The target is a MaoC-like domain-containing protein from Photobacterium, possibly a single domain of a longer chain.

Target sequence: MTEPMTINTTITRQQSQLPSSLSLLAKASLKKGFKPLPPITVAIDGFVFDSQSVNRYNASCGLPHGALPLPFLFVATQPAQLLLLTHPDVSLKLLGMIHTHVSFHQHTPLEIAKPYDFRLNVVACSQTDKGMELELEGRFSVDGRCQASYRSRCLVRKPVSRRQSVPERKDVERESQAWTKLDTLPLTPKMARRYAAVSGDYNPIHLHWLTAKPFGFKAPIIHGMYSVARLFAAIDSPVSDVEFTFRRPAFLPSTAHLEAREGELRLLNHEGKPLVEAQYR

The site joins a helix near the target's N terminus to helices and loops much later in the chain, mixing greasy side chains with lysines and arginines. Facing it is a 93-residue minibinder.

Starting binder: MDELLLEVLKKVKENSSDDALGVPAFPNYKFGKIPDDDELVVAYIFPYKIGNSILIKLFLVGDEVKPSAKVYDLSMDNEDIVKDVKKQLKKLQ

Co-folded model of the target and the binder:
């Protein structure tokens, strides 16, 4: 009997063996190609959320001290994500990769300083009309039972000339639904530098217009995951499921407007257009 | 850090594309500590191949940006370019 060829690569690391996010980001910038991701798994047994790192993240993002917020599950495992994407068998250009969606699910809230068995794997990767769409899943388990997980979707567009100008107006399907204004959030370059330091995400598109310009941005943009953290902080009840959809970049400096309605949150720019949308339960 | 910049320079010299190449981030943090907000500075390096030369743009990003640019001959050893880039970054600090 001939088994189908299975190319499932597992990268096993102790948490202390992870390279720095800076080193991995630089390696990611050298990746070339446009092929689907092979089935790669990153495995880290006994993964621990360090209390100092969590508290610094919380302070920068307006989250309660001592809490382990769901978005940090993604942020704390950024080195594992980059380790997967920089693997030698990966032939996918990562510069210009767009984070489109991230979701979190928890059966049991995770605890600071408690060990978890972490697994990161490729769930899907396929070429579409938009480019290469990929989805990664991170899971945190105790004794083989998943306690919490996240899914992250990204798009890598083909490295082509700027698209021709196309009327990109979406159909106006705006419903007359009541939203409650919760807050007005200033977004500044200094906030982005601080967030880079606590998250390890030093992508140059976030820090200065001179460092963002080579990537097609006329101004720096706030980290999408910073916006996610600020939306998450506005949820005043326990959450078992939350998902975030990235709609538009938020340029720096700017002001974002946080709004809520039953089971939903959003950040709007000054023109009232969505930057990030969230749904939770 | 030096090994990563050496690899980037090798790729730049071999590439005939005008695509943006990798940009290493070298934050100015003191020996594994994240500095206070006023001291947080991040260095970016953008190498470009132009004819028989490599243009390296440097940005030291803090509360203000300190830009620098220098052209190197394509024939210059990558290790010598790296040494000079590090010297230029120190001058910006």
């Amino acid at each position: 009997m001939t088994e189908p060829m299975t190319i499932n690569t597992t990268i096993t690391r102790q948490q202390s063996q992870l390279p720095s996010s800076l080193s991995l980001l630089a390696k990611a910038s050298l990746k070339k190609g446009f092929k689907p991701l092979p089935p790669i798994t990153v495995a880290i047994d006994g993964f621990v959320f360090d209390s100092q790192s969590v508290n610094r993240y919380n302070a920068s993002c307006g989250l309660p001290h001592g809490a382990l917020p769901l978005p940090f599950l993604f942020v704390a495992t950024q080195p594992a994500q980059l380790l997967l994407l920089t693997h030698p068998d990966v032939s996918l250009k990562l510069l210009g990769m767009i984070h489109t969606h991230v979701s979190f699910h928890q059966h049991t809230p995770l605890e600071i300083a408690k060990p978890y068995d972490f697994r990161l794997n490729v769930v899907a990767c396929s070429q579409t009309d938009k480019g290469m769409e990929l989805e990664l899943e991170g899971r945190f388990s105790v004794d083989g039972r998943c306690q919490a997980s996240y899914r992250s979707r990204c798009l890598v567009r083909k490295p082509v000339s700027r698209r021709q100008s196309v009327p990109e107006r979406k159909d106006v399907e705006r419903e007359s639904q009541a939203w409650t204004k919760l807050d007005t959030l200033p977004l500044t370059p200094k906030m982005a530098r601080r967030y880079a330091a606590v998250s390890g995400d030093y992508n140059p598109i976030h820090l200065h217009w001179l460092t963002a310009k080579p990537f097609g941005f006329k101004a720096p943009i706030i980290h999408g995951m910073y916006s996610v953290a600020r939306l998450f902080a506005a949820i005043d009840s326990p959450v078992s499921d939350v998902e975030f959809t990235f709609r538009r970049p938020a340029f720096l400096p700017s002001t974002a407007h946080l709004e809520a309605r039953e089971g939903e949150l959003r950040l709007l720019n000054h023109e009232g257009k969505p930057l990030v949308e969230a749904q939770y339960r | 850090m030096d090994e990563l910049l050496l690899e980037v320079l090798k790729k730049v010299k071999e590439n005939s594309s005008d695509d943006a190449l990798g940009v290493p981030a070298f934050p100015n943090y003191k020996f594994g500590k994240i500095p206070d907000d006023d001291e947080l500075v991040v260095a970016y390096i953008f190498p470009y191949k132009i004819g028989n030369s490599i243009l390296i743009k440097l940005f030291l990003v803090g509360d203000e940006v300190k830009p620098s640019a220098k052209v190197y001959d394509l024939s210059m050893d990558n290790e010598d370019i790296v040494k000079d880039v590090k010297k230029q970054l120190k001058k910006l600090q």

All structures and binding effects here are computed, not measured. Each candidate carries a few substitutions in the binder and is compared with the baseline, the best design so far.

Do V42Y and V65H improve predicted affinity?

Result: No, predicted affinity drops, and the candidate has no reliable pose. In the baseline's sheet, Val42 packs against the target's Tyr202 and Leu207, and Val65 against its His208 and Leu210. Valine is compact and suits a strand, so the larger, more polar rings may fit poorly.

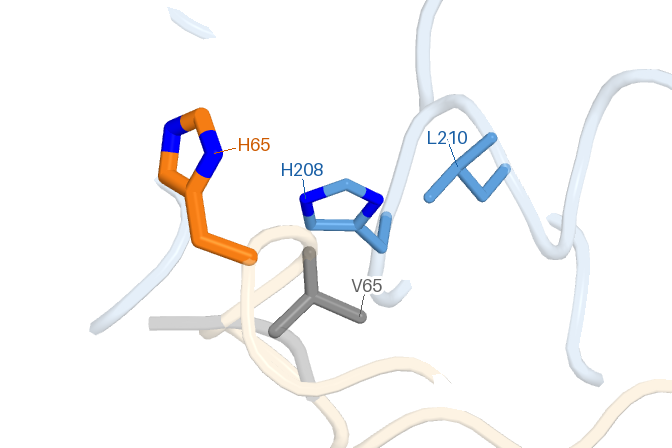
V65H overlaid on the baseline pose beside target His208 and Leu210, with the old side chain gray, the new one orange and target residues blue. In every panel, a dashed line is a polar contact in that particular model; the text follows the consensus of the predictions, so the two can differ.

How does modelled binding shift, if at all, with Y29M, F46Y and Y48L?

Result: It shifts downward, leaving the pose uncertain. The binder's Tyr29 has no steady target contact, and its Tyr48 only grazes the target's Pro214. Its Phe46, however, sits against target Pro204, Thr211, Pro214 and Phe215. An added hydroxyl could be awkward on this largely nonpolar patch, though the other substitutions may contribute.

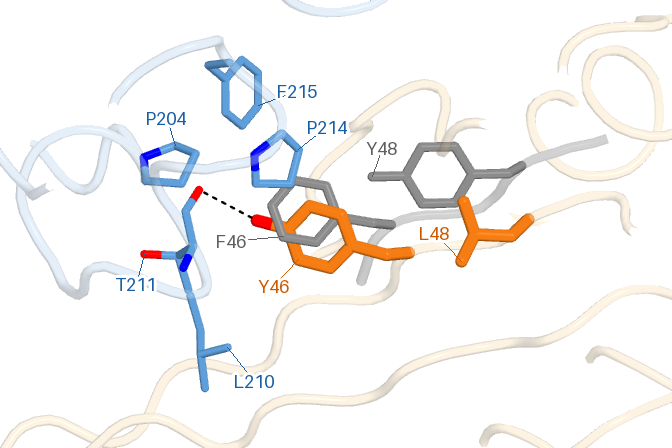
F46Y and Y48L near target Pro204, Leu210, Thr211, Pro214 and Phe215.

What's the likely effect of P27E and Y44A?

Result: Likely a loss in binding, with no dependable placement. On the binder's second strand, Tyr44 hydrogen-bonds to the backbone of target Tyr202 and lies against Pro204, Leu207 and Thr211. Alanine has neither the hydroxyl nor the reach. Meanwhile, glutamate brings a charge to where the binder's Pro27 meets the target's greasy Leu22.

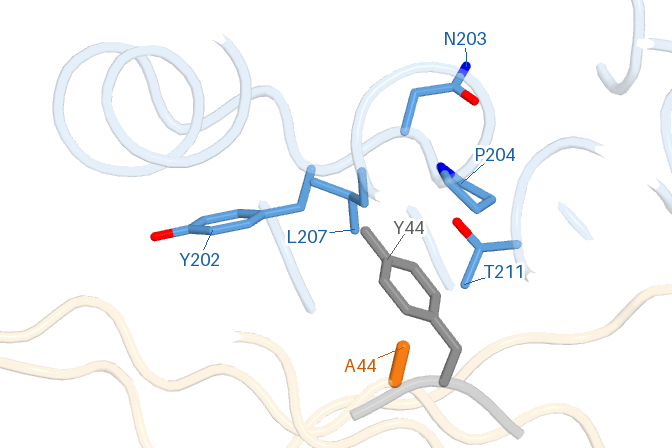
Y44A with target Tyr202, Asn203, Pro204, Leu207 and Thr211.

Do V8L, F46L and D63E weaken predicted binding?

Result: Yes, it is predicted to be weaker, and the pose is unresolved. The chemistry is conserved, but the shapes change. Leucine lacks the flat ring of the binder's Phe46, and glutamate lengthens its Asp63, which forms a salt bridge with target Arg193. Val8, in the binder's first helix, only brushes target Leu30. Any of these could be responsible.

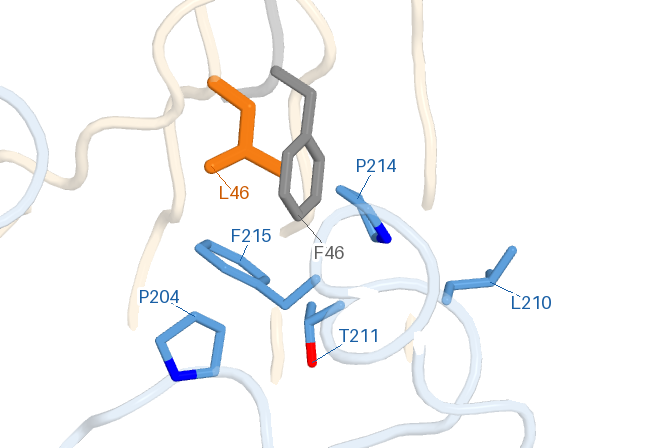
F46L among target Pro204, Leu210, Thr211, Pro214 and Phe215.

Does computed affinity improve with F26I and G62D?

Result: No, computed affinity falls, and no convincing pose emerges. The binder's Phe26 has no steady target contact, while the backbone of its Gly62 hydrogen-bonds to target Arg193. An acid beside arginine sounds attractive, but glycine allows backbone angles that other residues resist, and this loop may need them.

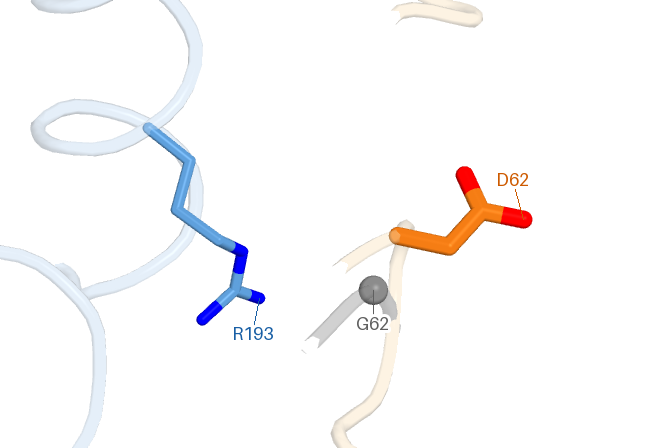
G62D beside target Arg193.

Which way, if any, do G22L, D37Q and V61H move predicted binding?

Result: The prediction moves downward, without a settled pose. Asp37, in a binder loop, rests against target Lys190 and forms a salt bridge with Arg194, a pairing that neutral glutamine cannot keep. The binder's Gly22 skims target Ser29, and its Val61 skims Arg193, Leu207, His208 and Thr211. Larger replacements might crowd either spot.

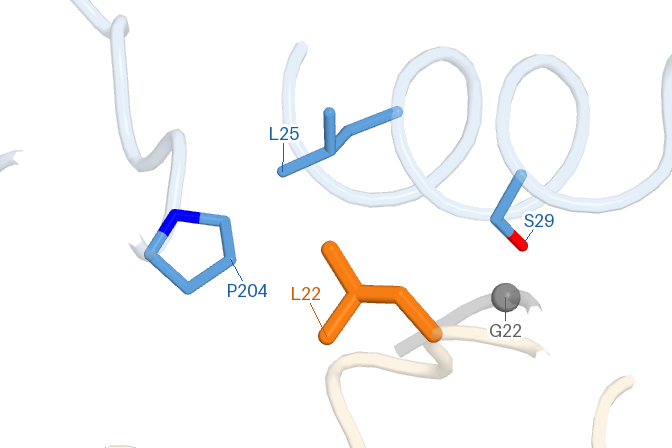
G22L near target Leu25, Ser29 and Pro204.

What are Y44R, Y48F and F59E likely to do?

Result: They likely reduce binding, and the binder cannot be placed reliably. Its Tyr44 and Phe59 cover neighboring, mostly nonpolar surface, with Phe59 on the target's Leu210 and Thr211. Trading both rings for charges plausibly spoils that packing. Y48F removes a hydroxyl at the edge of the interface.

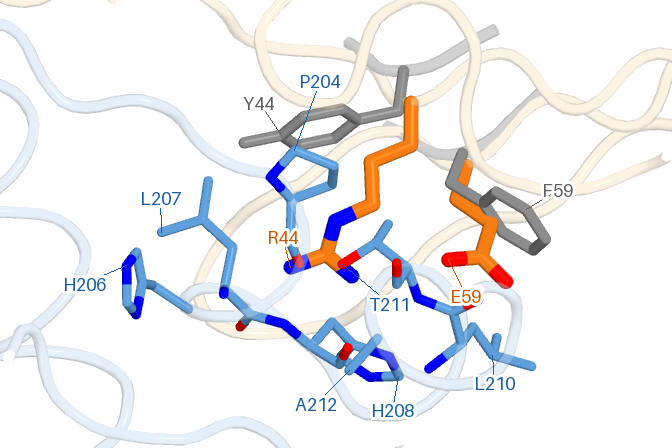
Y44R and F59E overlaid on the baseline pose, near target Pro204, Leu207, Leu210 and Thr211.

Is the binder predicted to be weaker with N15F, Y44R and V61D?

Result: Yes, weaker in the prediction, with its position in doubt. Arginine again displaces the binder's Tyr44, which supplies both packing and a hydrogen bond. Aspartate puts a charge close to target Leu207, and phenylalanine replaces a binder loop residue, Asn15, that just reaches target Lys32. Their separate effects are unknown.

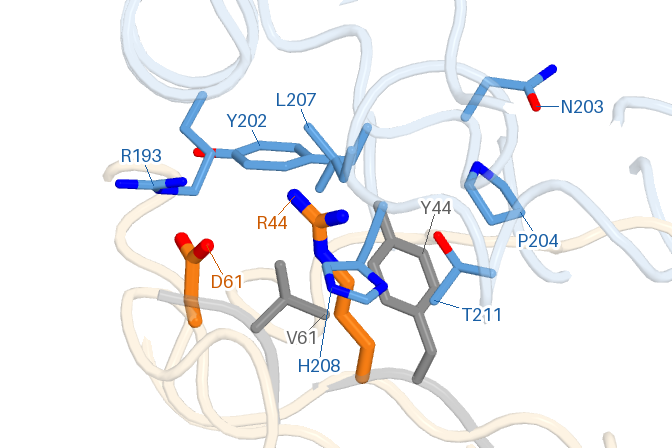
Y44R and V61D overlaid on the baseline pose, near target Arg193, Tyr202, Leu207 and His208.

Do V8L, L21F, P27K and D37A raise modelled affinity?

Result: No, modelled affinity declines, and no trustworthy pose remains. Alanine cannot keep the salt bridge to target Arg194, and lysine, like glutamate earlier, sets a charge beside target Leu22. The other substitutions enlarge marginal contacts, those of binder Val8 with target Leu30 and of binder Leu21 with target Ser29 and Leu95.

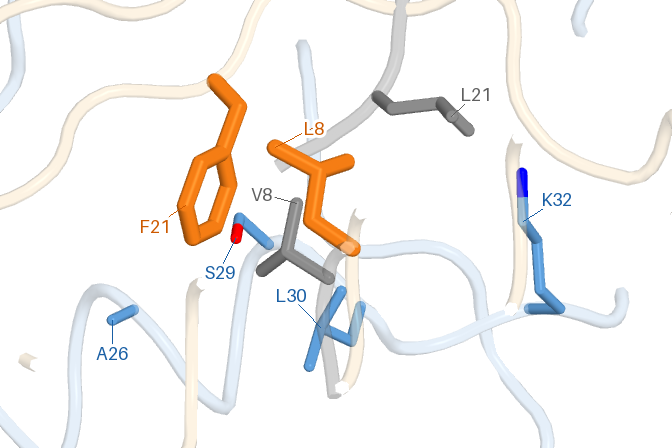
L21F and V8L overlaid on the baseline pose, near target Ala26, Ser29, Leu30 and Lys32.

How does computed binding respond to L40Y and V65A?

Result: It goes down, and the arrangement is uncertain. Leu40, in a binder loop, nestles against target Arg193 and Ala197, where tyrosine may be too large. Alanine offers less surface to target His208 and Leu210. With histidine also faring poorly, binder position 65 may prefer valine's shape, though neither replacement is tested alone.

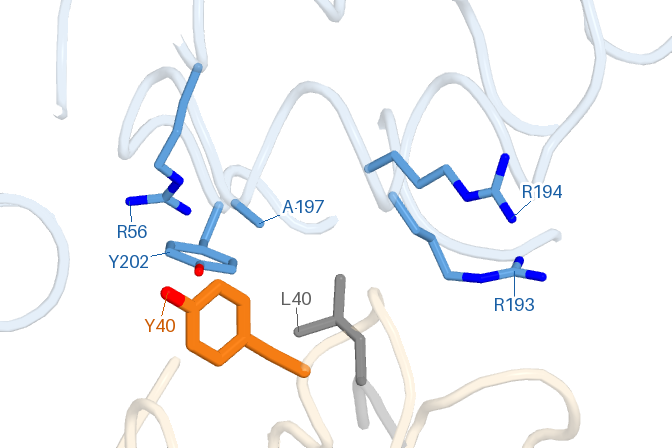
L40Y near target Arg56, Arg193, Arg194, Ala197 and Tyr202.

What's the likely effect of K11D, A25V and P67K?

Result: Likely a gain in binding, so all three enter the baseline. The binder's Asp11 packs on target Leu30 just as lysine did. Its Val25 still grazes target Leu22 but loses alanine's faint touch on Tyr202, and its Lys67 newly brushes target Leu210. These small contact changes don't explain the gain. Possibly the acid suits the lysine-rich target loop nearby, or removing proline helps the binder's fourth strand.

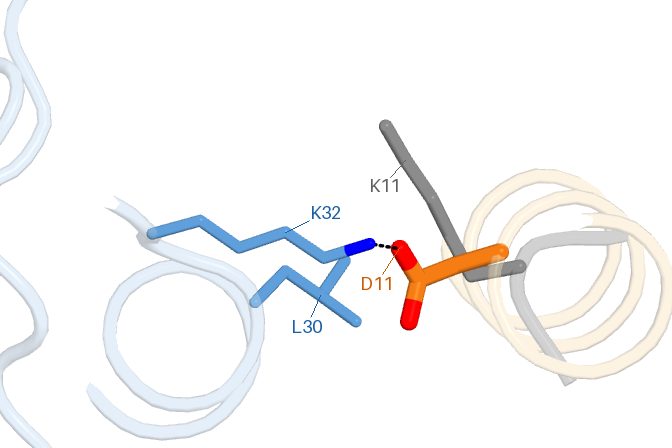
K11D beside target Leu30 and Lys32.

Do A20I and L21I make for a weaker predicted binder?

Result: Yes, a far weaker one in the prediction, with no credible pose. In the current baseline, the binder's Ala20 lies against target Pro214 and Phe215, and its Leu21 against target Leu30. Isoleucine is hydrophobic too, but it branches next to the backbone, and this loop may struggle to take two in a row in its present arrangement.

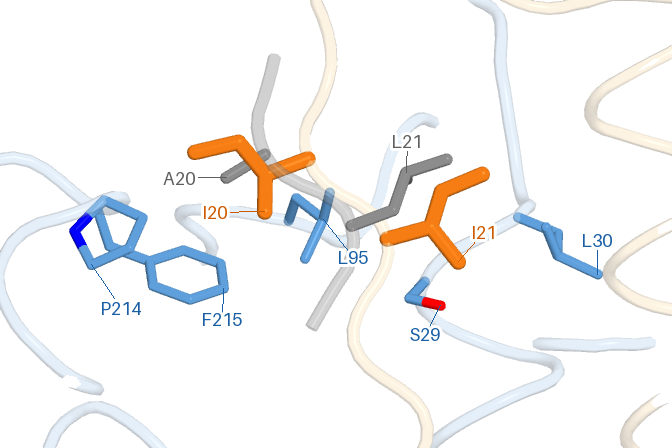
A20I and L21I near target Ser29, Leu30, Leu95, Pro214 and Phe215.

Is predicted affinity any better with K33Q and D37Y?

Result: No, predicted affinity drops sharply, and the pose is unreliable. The binder's Lys33 has no steady target contact, and its Asp37 now only just reaches target Arg194. Losing an acid near a basic surface could matter, as it might with glutamine and alanine, but such slight contacts don't account for so large a fall.

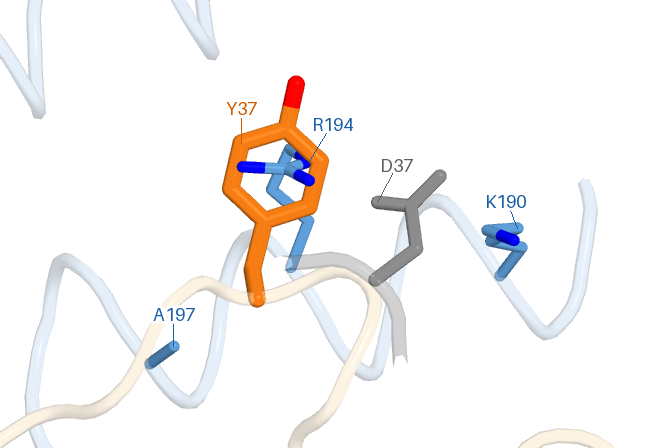
D37Y overlaid on the baseline pose, near target Lys190, Arg194 and Ala197.

How does modelled binding shift, if at all, with A20I, L21I, Y29V and P47V?

Result: It shifts upward, and all four carry forward. The binder's loop changes partners: position 20 leaves target Pro214 and Phe215 for Lys32, while position 21 leaves Leu30 for Phe215. The salt bridge from binder Asp19 to target Lys93 is lost.

The same isoleucines fared badly on their own, so Y29V, P47V or both make the difference. Neither position holds a steady target contact before or after, which suggests that they act through the binder's own fold.

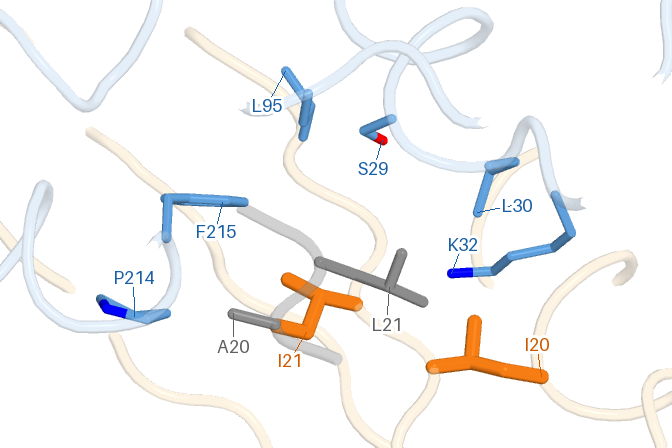
L21I and A20I near target Ser29, Leu30, Lys32, Leu95, Pro214 and Phe215.

What is the expected effect of L40I and F46N?

Result: A large loss in binding is expected, with no firm placement. Small, polar asparagine is a poor substitute for the binder's Phe46 against the target's prolines and Phe215. That seems the likelier cause, but isoleucine also reshapes the binder side chain resting on target Arg193.

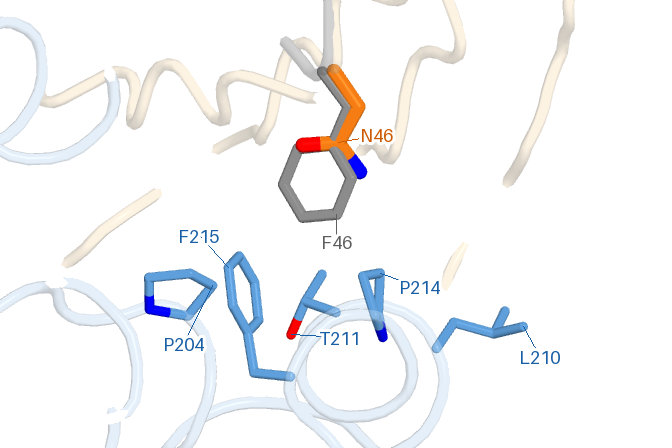
F46N overlaid on the baseline pose, among target Pro204, Leu210, Thr211, Pro214 and Phe215.

Do V25L and F46I weaken computed binding?

Result: Yes, computed binding is much weaker. The binder's Val25 by now packs against target Leu22 and Tyr202, whereas leucine finds no steady partner. Isoleucine at binder position 46 keeps only a glancing touch on target Pro214. Elsewhere, binder Glu7 picks up target Leu30, but binder Ile20 loses Lys32 and binder Val23 loses its backbone hydrogen bond to Ser29. Shape appears to matter here as well as greasiness.

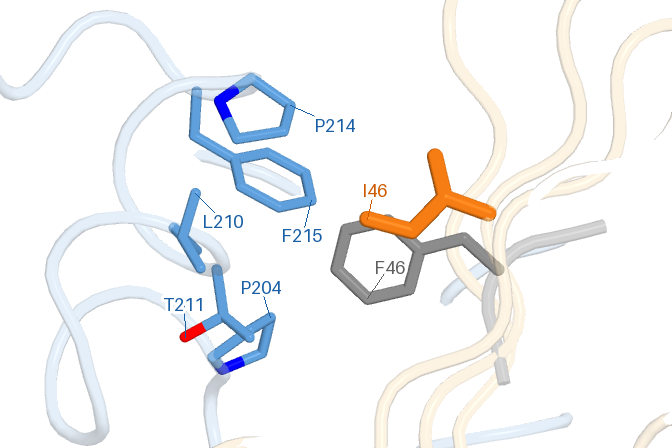
F46I among target Pro204, Leu210, Thr211, Pro214 and Phe215.

Do S17A and P24L improve predicted affinity?

Result: Yes, predicted affinity improves greatly, and both are kept. The binder's Ala17 packs against target Lys32, where serine had no steady contact. Its Leu24 gives up proline's light touch on target Ala26. Nearby, binder Asp19 regains its salt bridge to target Lys93 and adds a backbone hydrogen bond, while binder Ile20 gains target Leu30. The loop seems better seated, though either substitution could be behind that.

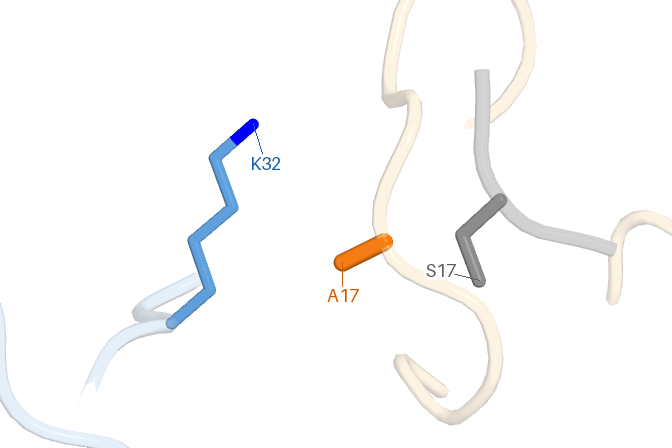
S17A beside target Lys32.

That candidate is the best overall, with a confidently modelled interface and far better predicted binding than the start. It carries K11D, S17A, A20I, L21I, P24L, A25V, Y29V, P47V and P67K.

Final binder: MDELLLEVLKDVKENSADDIIGVLVFPNVKFGKIPDDDELVVAYIFVYKIGNSILIKLFLVGDEVKKSAKVYDLSMDNEDIVKDVKKQLKKLQ

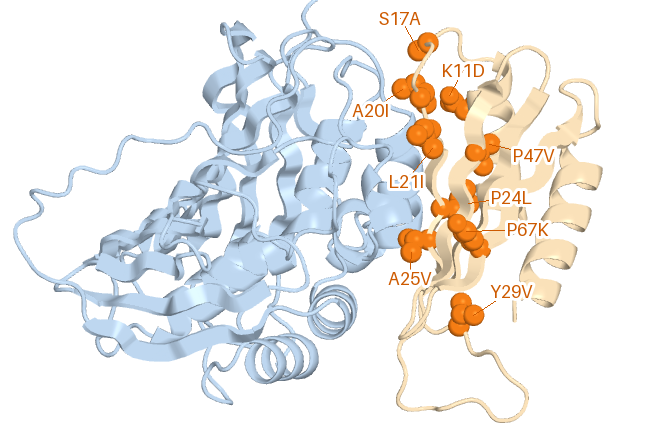
The whole final complex, with the target pale blue, the binder pale orange and side chains that differ from the start as orange spheres.

So what does this target want? The predictions favor a binder sheet with aromatic side chains at the center: Tyr44 bonding to the backbone of target Tyr202, Phe46 covering the patch from Pro204 to Phe215, and Phe59 on Leu210 and Thr211. Around these they favor compact nonpolar residues, with binder Val25 and Pro27 against target Leu22, and binder Val42, Val61 and Val65 along target Tyr202, Leu207 and His208.

At the basic rim, they favor the binder's Leu40, Gly62 and Asp63 around target Arg193, and its Asp19 paired with target Lys93. In the loop that holds Asp19, the binder's Ala17, Ile20 and Ile21 offer nonpolar surface to the target's Lys32, Leu30 and Phe215, with the isoleucines favored only alongside the valines at binder positions 29 and 47.

The predictions discourage replacing the binder's Tyr44 or Phe46, even with similar residues in the case of Phe46. They also discourage charges at its positions 27, 59 and 61, bulky rings at 40, 42 and 65, and removing the acid at 37. Since every candidate combines substitutions, these are patterns across designs, and no single substitution's effect is established.